The site on the SIX homeobox 6 S homeolog poses a problem of mixed chemistry. Its helices and loops carry aliphatic and aromatic side chains alongside polar and charged ones, and a binder has to cover oily surface without leaving buried polar groups short of partners. Here a 66-residue helical minibinder is varied against that site. All structures and changes in binding come from computation, and none has been measured.

Target sequence: MFQLPILNFSPQQVAGVCETLEESGDIERLGRFLWSLPVAPAACEALNKNESVIRARAIVAFHTGNFRDLYHIVEHHKFTKESHMKLQALWLEAHYQEAEKLRGRPLGPVDKYRVRKKFPLPRTIWDGEQKTHCFKERTRHLLREWYLQDPYPNPGKKRELAQATGLSATQVGNWFKNRRQRDRAAAAKNRLQQQVLSQGSGHSLGPDDRGETLGSASSPAASLSSKAATSAISITSSDSECDI

Starting binder: SREEALRRLIRRMRRIARRLGYSERQFEVLLIAFTMELRKFGIYGDVEREPDKIASMFEEYAREYQ

Backbone model:
Amino acid sequence: MFQLPILNFSPQQVAGVCETLEESGDIERLGRFLWSLPVAPAACEALNKNESVIRARAIVAFHTGNFRDLYHIVEHHKFTKESHMKLQALWLEAHYQEAEKLRGRPLGPVDKYRVRKKFPLPRTIWDGEQKTHCFKERTRHLLREWYLQDPYPNPGKKRELAQATGLSATQVGNWFKNRRQRDRAAAAKNRLQQQVLSQGSGHSLGPDDRGETLGSASSPAASLSSKAATSAISITSSDSECDI
Amino acid sequence: SREEALRRLIRRMRRIARRLGYSERQFEVLLIAFTMELRKFGIYGDVEREPDKIASMFEEYAREYQ
């Protein structure tokens, strides 16, 4: 077993090659490399579980027009966040191209919106709990930090936060109002759930809103239709204030 | 020994890649990809008996990527 890495490459070394070729954008070489990998199940078990190898196969499938292979790969592997943005883009673009082929002409913005609604992102390439926000992530972080200290900022503080974030004072005020409504709805839902279950839980609402639990707004979908509220019980008003 | 012959071959291929202008990282990529393609075609060359042939094949492979 003391042979040089050339003769016995680890799955990590193979994944590193895939990552390097992907980063350079050399899809032809990436496809050739993937073709050269072993196909027998016993010989390629670890490679077929490696996310970088699986992502590389999806990328090559897209660029060679094998969209059914792309969809299969994406739907059958739970990807980590580092792969989400790229694979979401490939998923959407593949569906756009199929729709364009079917219609015989380019898609307008409305057509693209309908494609996104018809072919939602599978949960393997997005968490389902993150929403696209109009605010920059830094903006959301600043506002959330202050909300944890004081959910009811006075007008002076609203202006101060507006200056720090590049928003209007009205937008800051709406953000705090919507956040308070969301927290109230979550508490009410938690109490109803406790009643239905007949189990008396002491928990009303988790405190995980501290820090960066909102996550990044990394969805490739356009944030054109942020709403003040959803029909979901626990949701505050929408992020429509982001549409400055 | 076979291990020594393999080490000499790797050093030779590294020098070839360096002469062609590749970084050490790029050499690693070329080496892994070259080896996998050889295995795919069932070409396993005897590193003790045919080191010149293997090195020549590697050089042609590396030039293709330029």

Substitutions are always in the binder. Each variant is built on, and compared with, the template, meaning the best design so far.

## Variant 1: V29H

What does V29H do in helix 2?

Prediction: It greatly weakens binding. The valine rests against target V17 and T20, whereas the histidine variant cannot be placed with confidence. A larger, polar ring probably fits poorly against this helical surface.

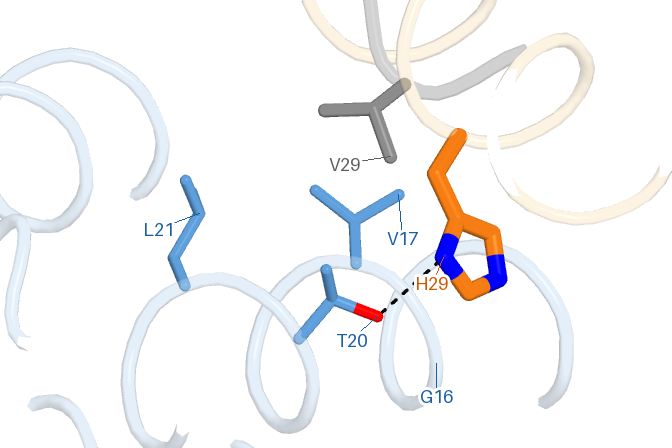
V29H beside target G16, V17, T20 and L21, with the old side chain gray, the new one orange and target residues blue. Dashes in these pictures mark polar contacts in a single prediction; the text follows the consensus of the predictions, so the two can differ.

## Variant 2: F41W/Y65H

How does the aromatic exchange F41W/Y65H fare?

Prediction: Binding weakens. Tryptophan keeps the phenylalanine's contact with target W35. Histidine still lies against target R29 but lacks the hydrogen bond made by the tyrosine's backbone, and binder I32 leaves target Q13. Either substitution could be responsible.

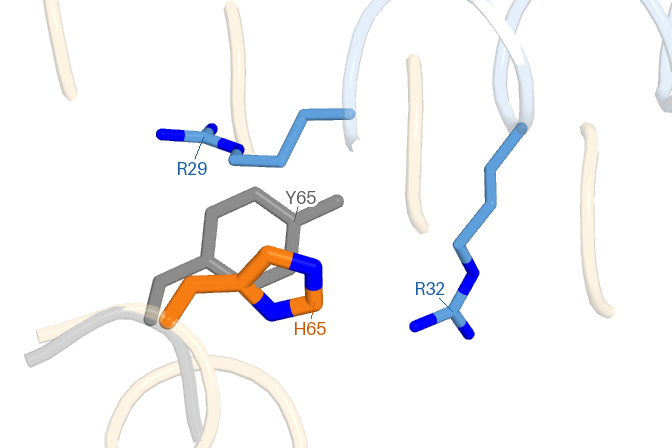
Y65H near target R29 and R32, with the old binder laid onto the new pose.

## Variant 3: R25M

What follows from R25M in helix 2?

Prediction: Binding becomes much weaker. The arginine hydrogen-bonds to target T20 and the backbone of G16. Methionine has no side-chain donor and finds no lasting contact, which likely explains the loss, even though binder M36 gains contact with target F33.

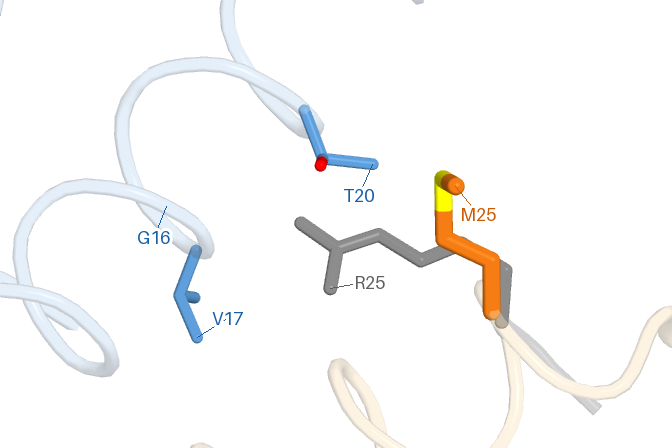
R25M near target G16, V17 and T20.

## Variant 4: L6M/E28Q

What is the effect of L6M/E28Q, in helices 1 and 2?

Prediction: Binding is essentially unchanged, and the template stays. Position 6 trades target L7 for L4 and I6, while position 28 gives up a marginal contact with target Q13. Binder V47 reaches target F2, and binder R25 loses its bond to target G16. Gains and losses may cancel.

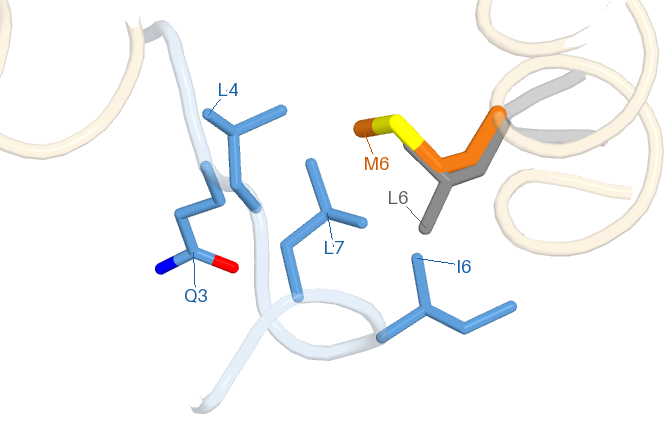
L6M among target Q3, L4, I6 and L7.

## Variant 5: I10V/K53R

What comes of the conservative pair I10V/K53R, in helices 1 and 4?

Prediction: The pair strengthens binding and becomes the template. Neither old residue holds the target steadily; valine only grazes target L7, and arginine finds no partner. Elsewhere, binder M36 gains target S36, and binder R25 loses its bond to target G16. These contacts do not clearly explain the gain.

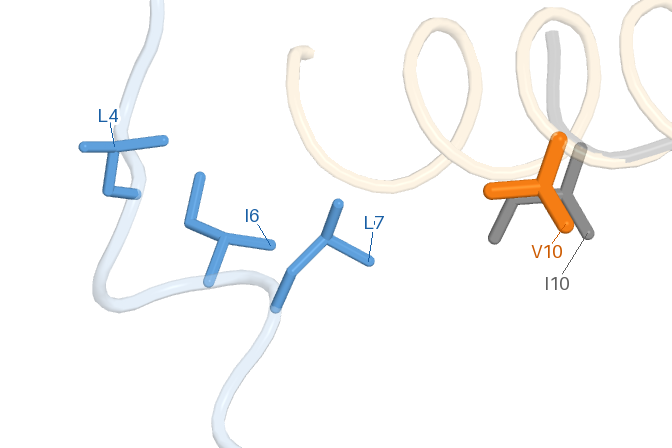
I10V near target L4, I6 and L7.

## Variant 6: R25H

How does R25H compare with the template?

Prediction: It weakens binding. In this template, the arginine lies against target T20, hydrogen-bonds to it and forms a salt bridge with target E23. Histidine keeps only the hydrogen bond, probably because it is shorter and mostly uncharged. Binder V29 and M36 also lose some packing.

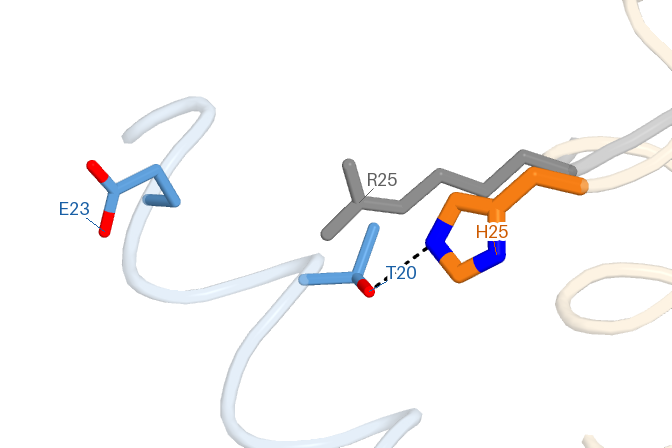
R25H beside target T20 and E23.

## Variant 7: E37D

What happens when E37D shortens an acid in helix 2?

Prediction: Weaker binding results. Aspartate preserves the salt bridge to target R32 but not the glutamate's packing against it, and binder E64 loses its own bridge to that arginine. The extra methylene seems to help both acids engage it.

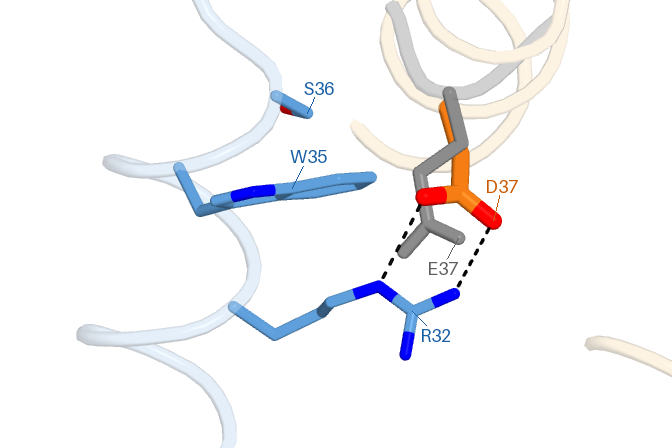
E37D near target R32, W35 and S36.

## Variant 8: K40L/Y65D

How does K40L/Y65D affect binding?

Prediction: It weakens binding sharply. The lysine lies along target W35 and S36, but leucine retains only S36. Aspartate replaces the tyrosine's packing and backbone hydrogen bond at target R29 with a salt bridge, yet sits close to the like charge of target D26. The binder shifts, and its I32 leaves target F33. Repulsion and lost packing may both contribute.

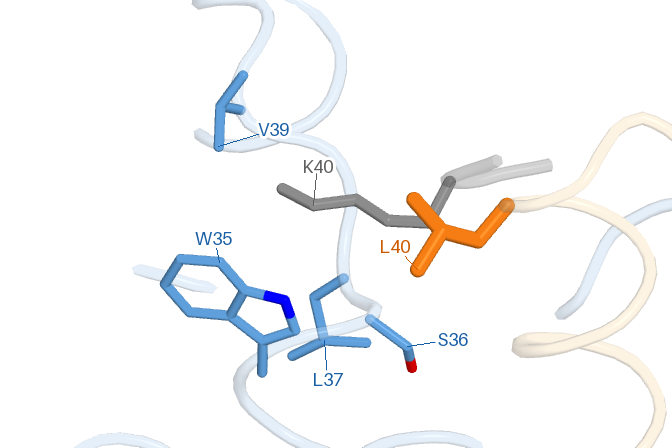
K40L near target W35, S36, L37 and V39.

## Variant 9: R25Q

What does the amide of R25Q bring?

Prediction: Binding is weakened. Glutamine only brushes target T20, losing the arginine's hydrogen bond there and its salt bridge to target E23. Together with methionine and histidine, this suggests that the position needs reach and positive charge as well as polarity.

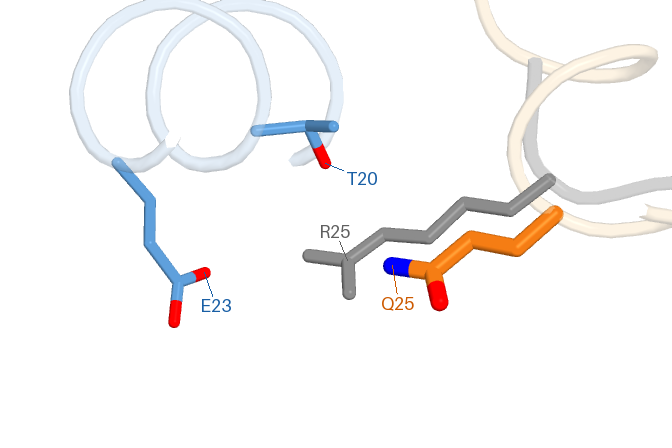
R25Q beside target T20 and E23.

## Variant 10: E28S/E37D

What results from E28S/E37D, both in helix 2?

Prediction: Binding weakens greatly. Aspartate again keeps its bridge to target R32 while the packing and the binder E64 bridge disappear. Serine drops a faint contact with target Q13, and binder M36 leaves target S36 and L37. Since E37D alone costs less, E28S appears to add to the loss, perhaps because serine supports a helix less well.

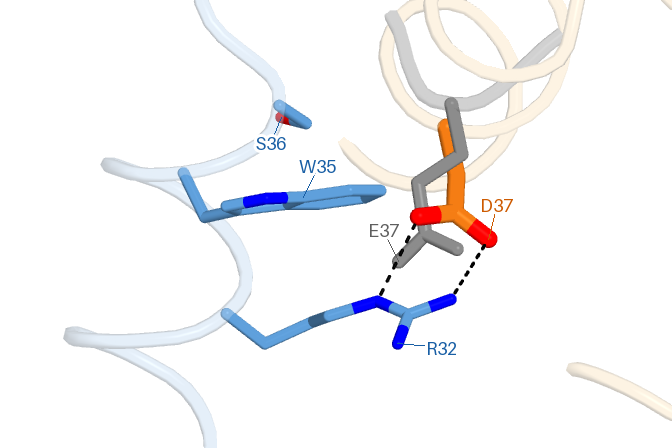
E37D in the double variant, near target R32, W35 and S36.

## Variant 11: K40F

How does a ring fare in K40F?

Prediction: Binding is far weaker. The lysine runs along target W35 and S36, but the phenylalanine variant has no reliable binding arrangement. A rigid ring may be unable to follow the path of a slender, flexible chain.

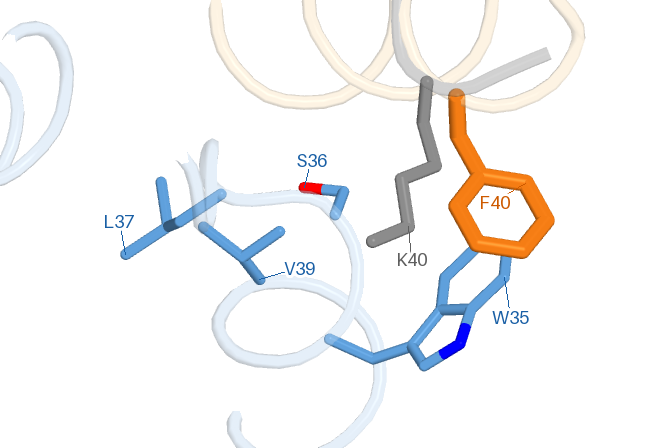
K40F laid onto the earlier pose, near target W35, S36, L37 and V39.

## Variant 12: E37R/R39S

What does E37R/R39S do in helix 2?

Prediction: It severely weakens binding, and the complex cannot be modelled confidently. In the template, binder E37 pairs with target R32, and binder R39 hydrogen-bonds to the backbone of target L7. Arginine at 37 would face a like charge, and serine at 39 is probably too short, but the two effects cannot be separated.

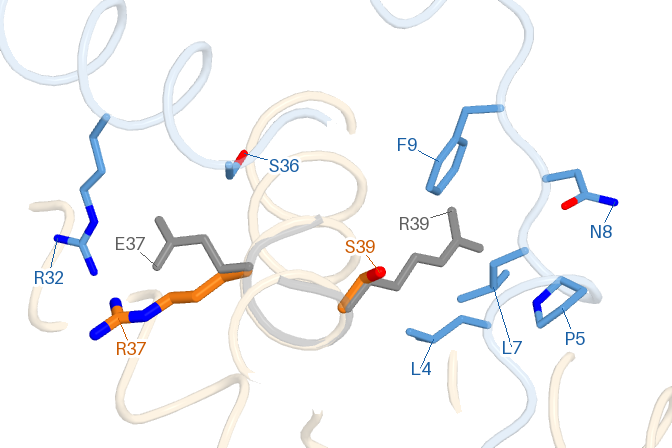
E37R/R39S laid onto the earlier pose, with target L7, F9 and R32 among the residues drawn.

## Variant 13: L38M/Y65L

What is the outcome of L38M/Y65L, in helices 2 and 4?

Prediction: The pair weakens binding. Methionine gives up the contact that binder L38 makes with target F2. Leucine at 65 still touches target R29, but without the tyrosine's backbone hydrogen bond. Either loss may matter.

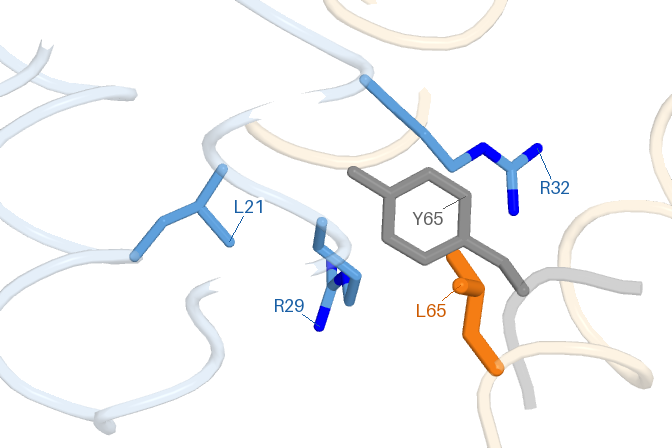
Y65L near target L21, R29 and R32.

## Variant 14: T35V/M36F

How do the neighbouring substitutions T35V/M36F fare?

Prediction: Binding strengthens, and this variant becomes the template. Valine replaces the threonine hydroxyl with a methyl, keeping target F9 and exchanging L7 for F2. Phenylalanine retains the methionine's contacts with target S36 and L37 and adds V14, F33 and P38. Fuller burial of this oily patch is a plausible reason, though neither substitution is tested alone.

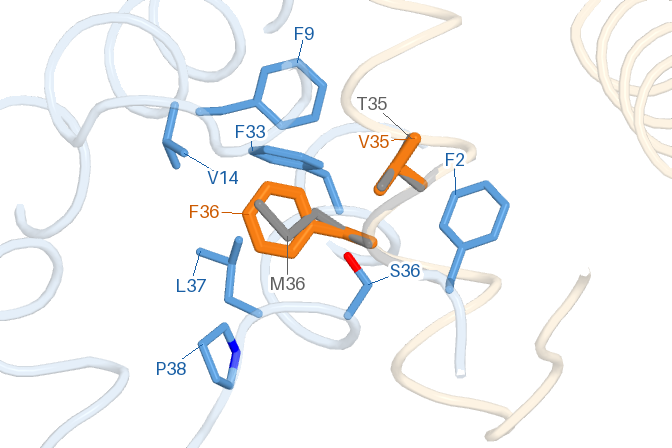
T35V/M36F among target F2, F9, V14, F33, S36, L37 and P38.

## Variant 15: F41L

What happens when F41L removes a ring from helix 2?

Prediction: Binding stays about level, so the template is retained. Leucine makes only glancing contact with target W35, where phenylalanine sits firmly. The binder shifts, bringing its F36 onto target F9 and its Y61 onto target R32 while releasing target M1 and F2. The new contacts may offset the lost ones.

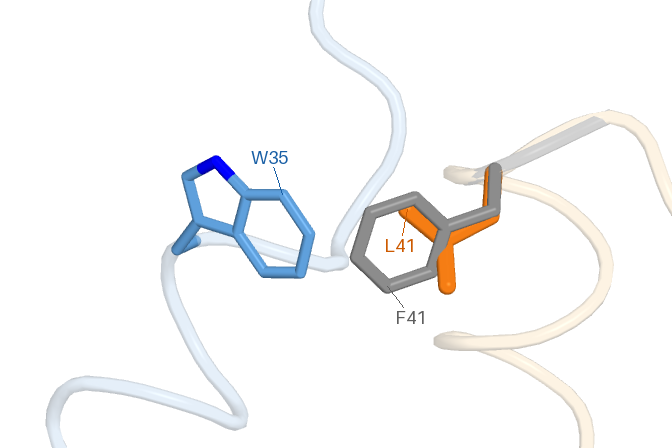
F41L beside target W35.

## Variant 16: V47M

What does V47M do in helix 3?

Prediction: It strengthens binding and is carried forward. The valine touches target L4, whereas the longer methionine reaches target L7. Binder Y44 joins it there, and binder Y65 gains a hydrogen bond to target R32, although contacts with target M1 and F2 and a hydrogen bond to target R29 are lost. Better enclosure of target L7 may account for the gain.

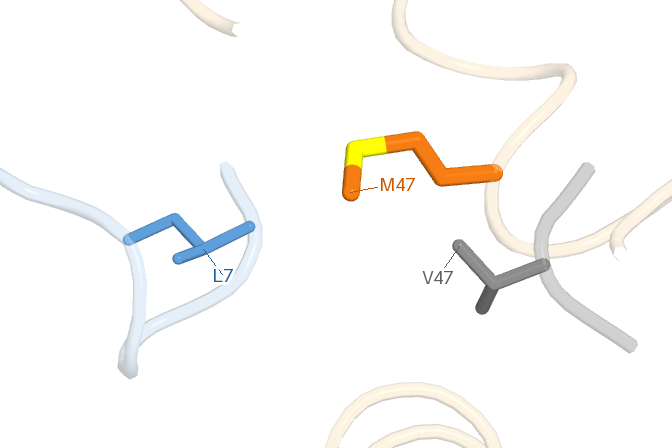
V47M beside target L7, with the old binder laid onto the new pose.

## What this target wants

The best design combines I10V/K53R, T35V/M36F and V47M. It is predicted to bind far more strongly than the starting binder, through a confidently modelled interface.

Final binder: SREEALRRLVRRMRRIARRLGYSERQFEVLLIAFVFELRKFGIYGDMEREPDRIASMFEEYAREYQ

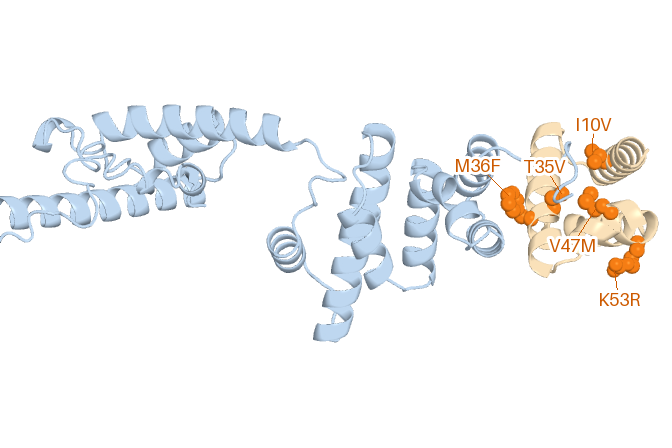
The final complex, with the target pale blue, the binder pale orange and side chains that differ from the start shown as orange spheres.

The predictions favor a hydrophobic centre on binder helix 2. Binder V29 supplies a small nonpolar side chain against target V17, T20 and L21, while binder I32 and A33 meet target F33. Binder V35 and the ring of F36, favored as a pair, cover target F9 and the patch from V14 to P38. Binder L6, Y44 and M47 gather around target L7. Position 41 is more forgiving, accepting leucine in place of phenylalanine.

Around that centre, the predictions favor long charged side chains in the binder: R25 toward target T20, E37 and E64 toward target R32, R39 toward the target L7 backbone, and K40 along target W35 and S36. Tyrosine is worth keeping at 65, against target R29, although its replacements are tested only in pairs.

They argue against histidine at 29, phenylalanine at 40, a shorter acid at 37 and a shorter or neutral residue at 25. With less certainty, they also discourage placing a positive charge opposite target R32 or an acid beside target D26.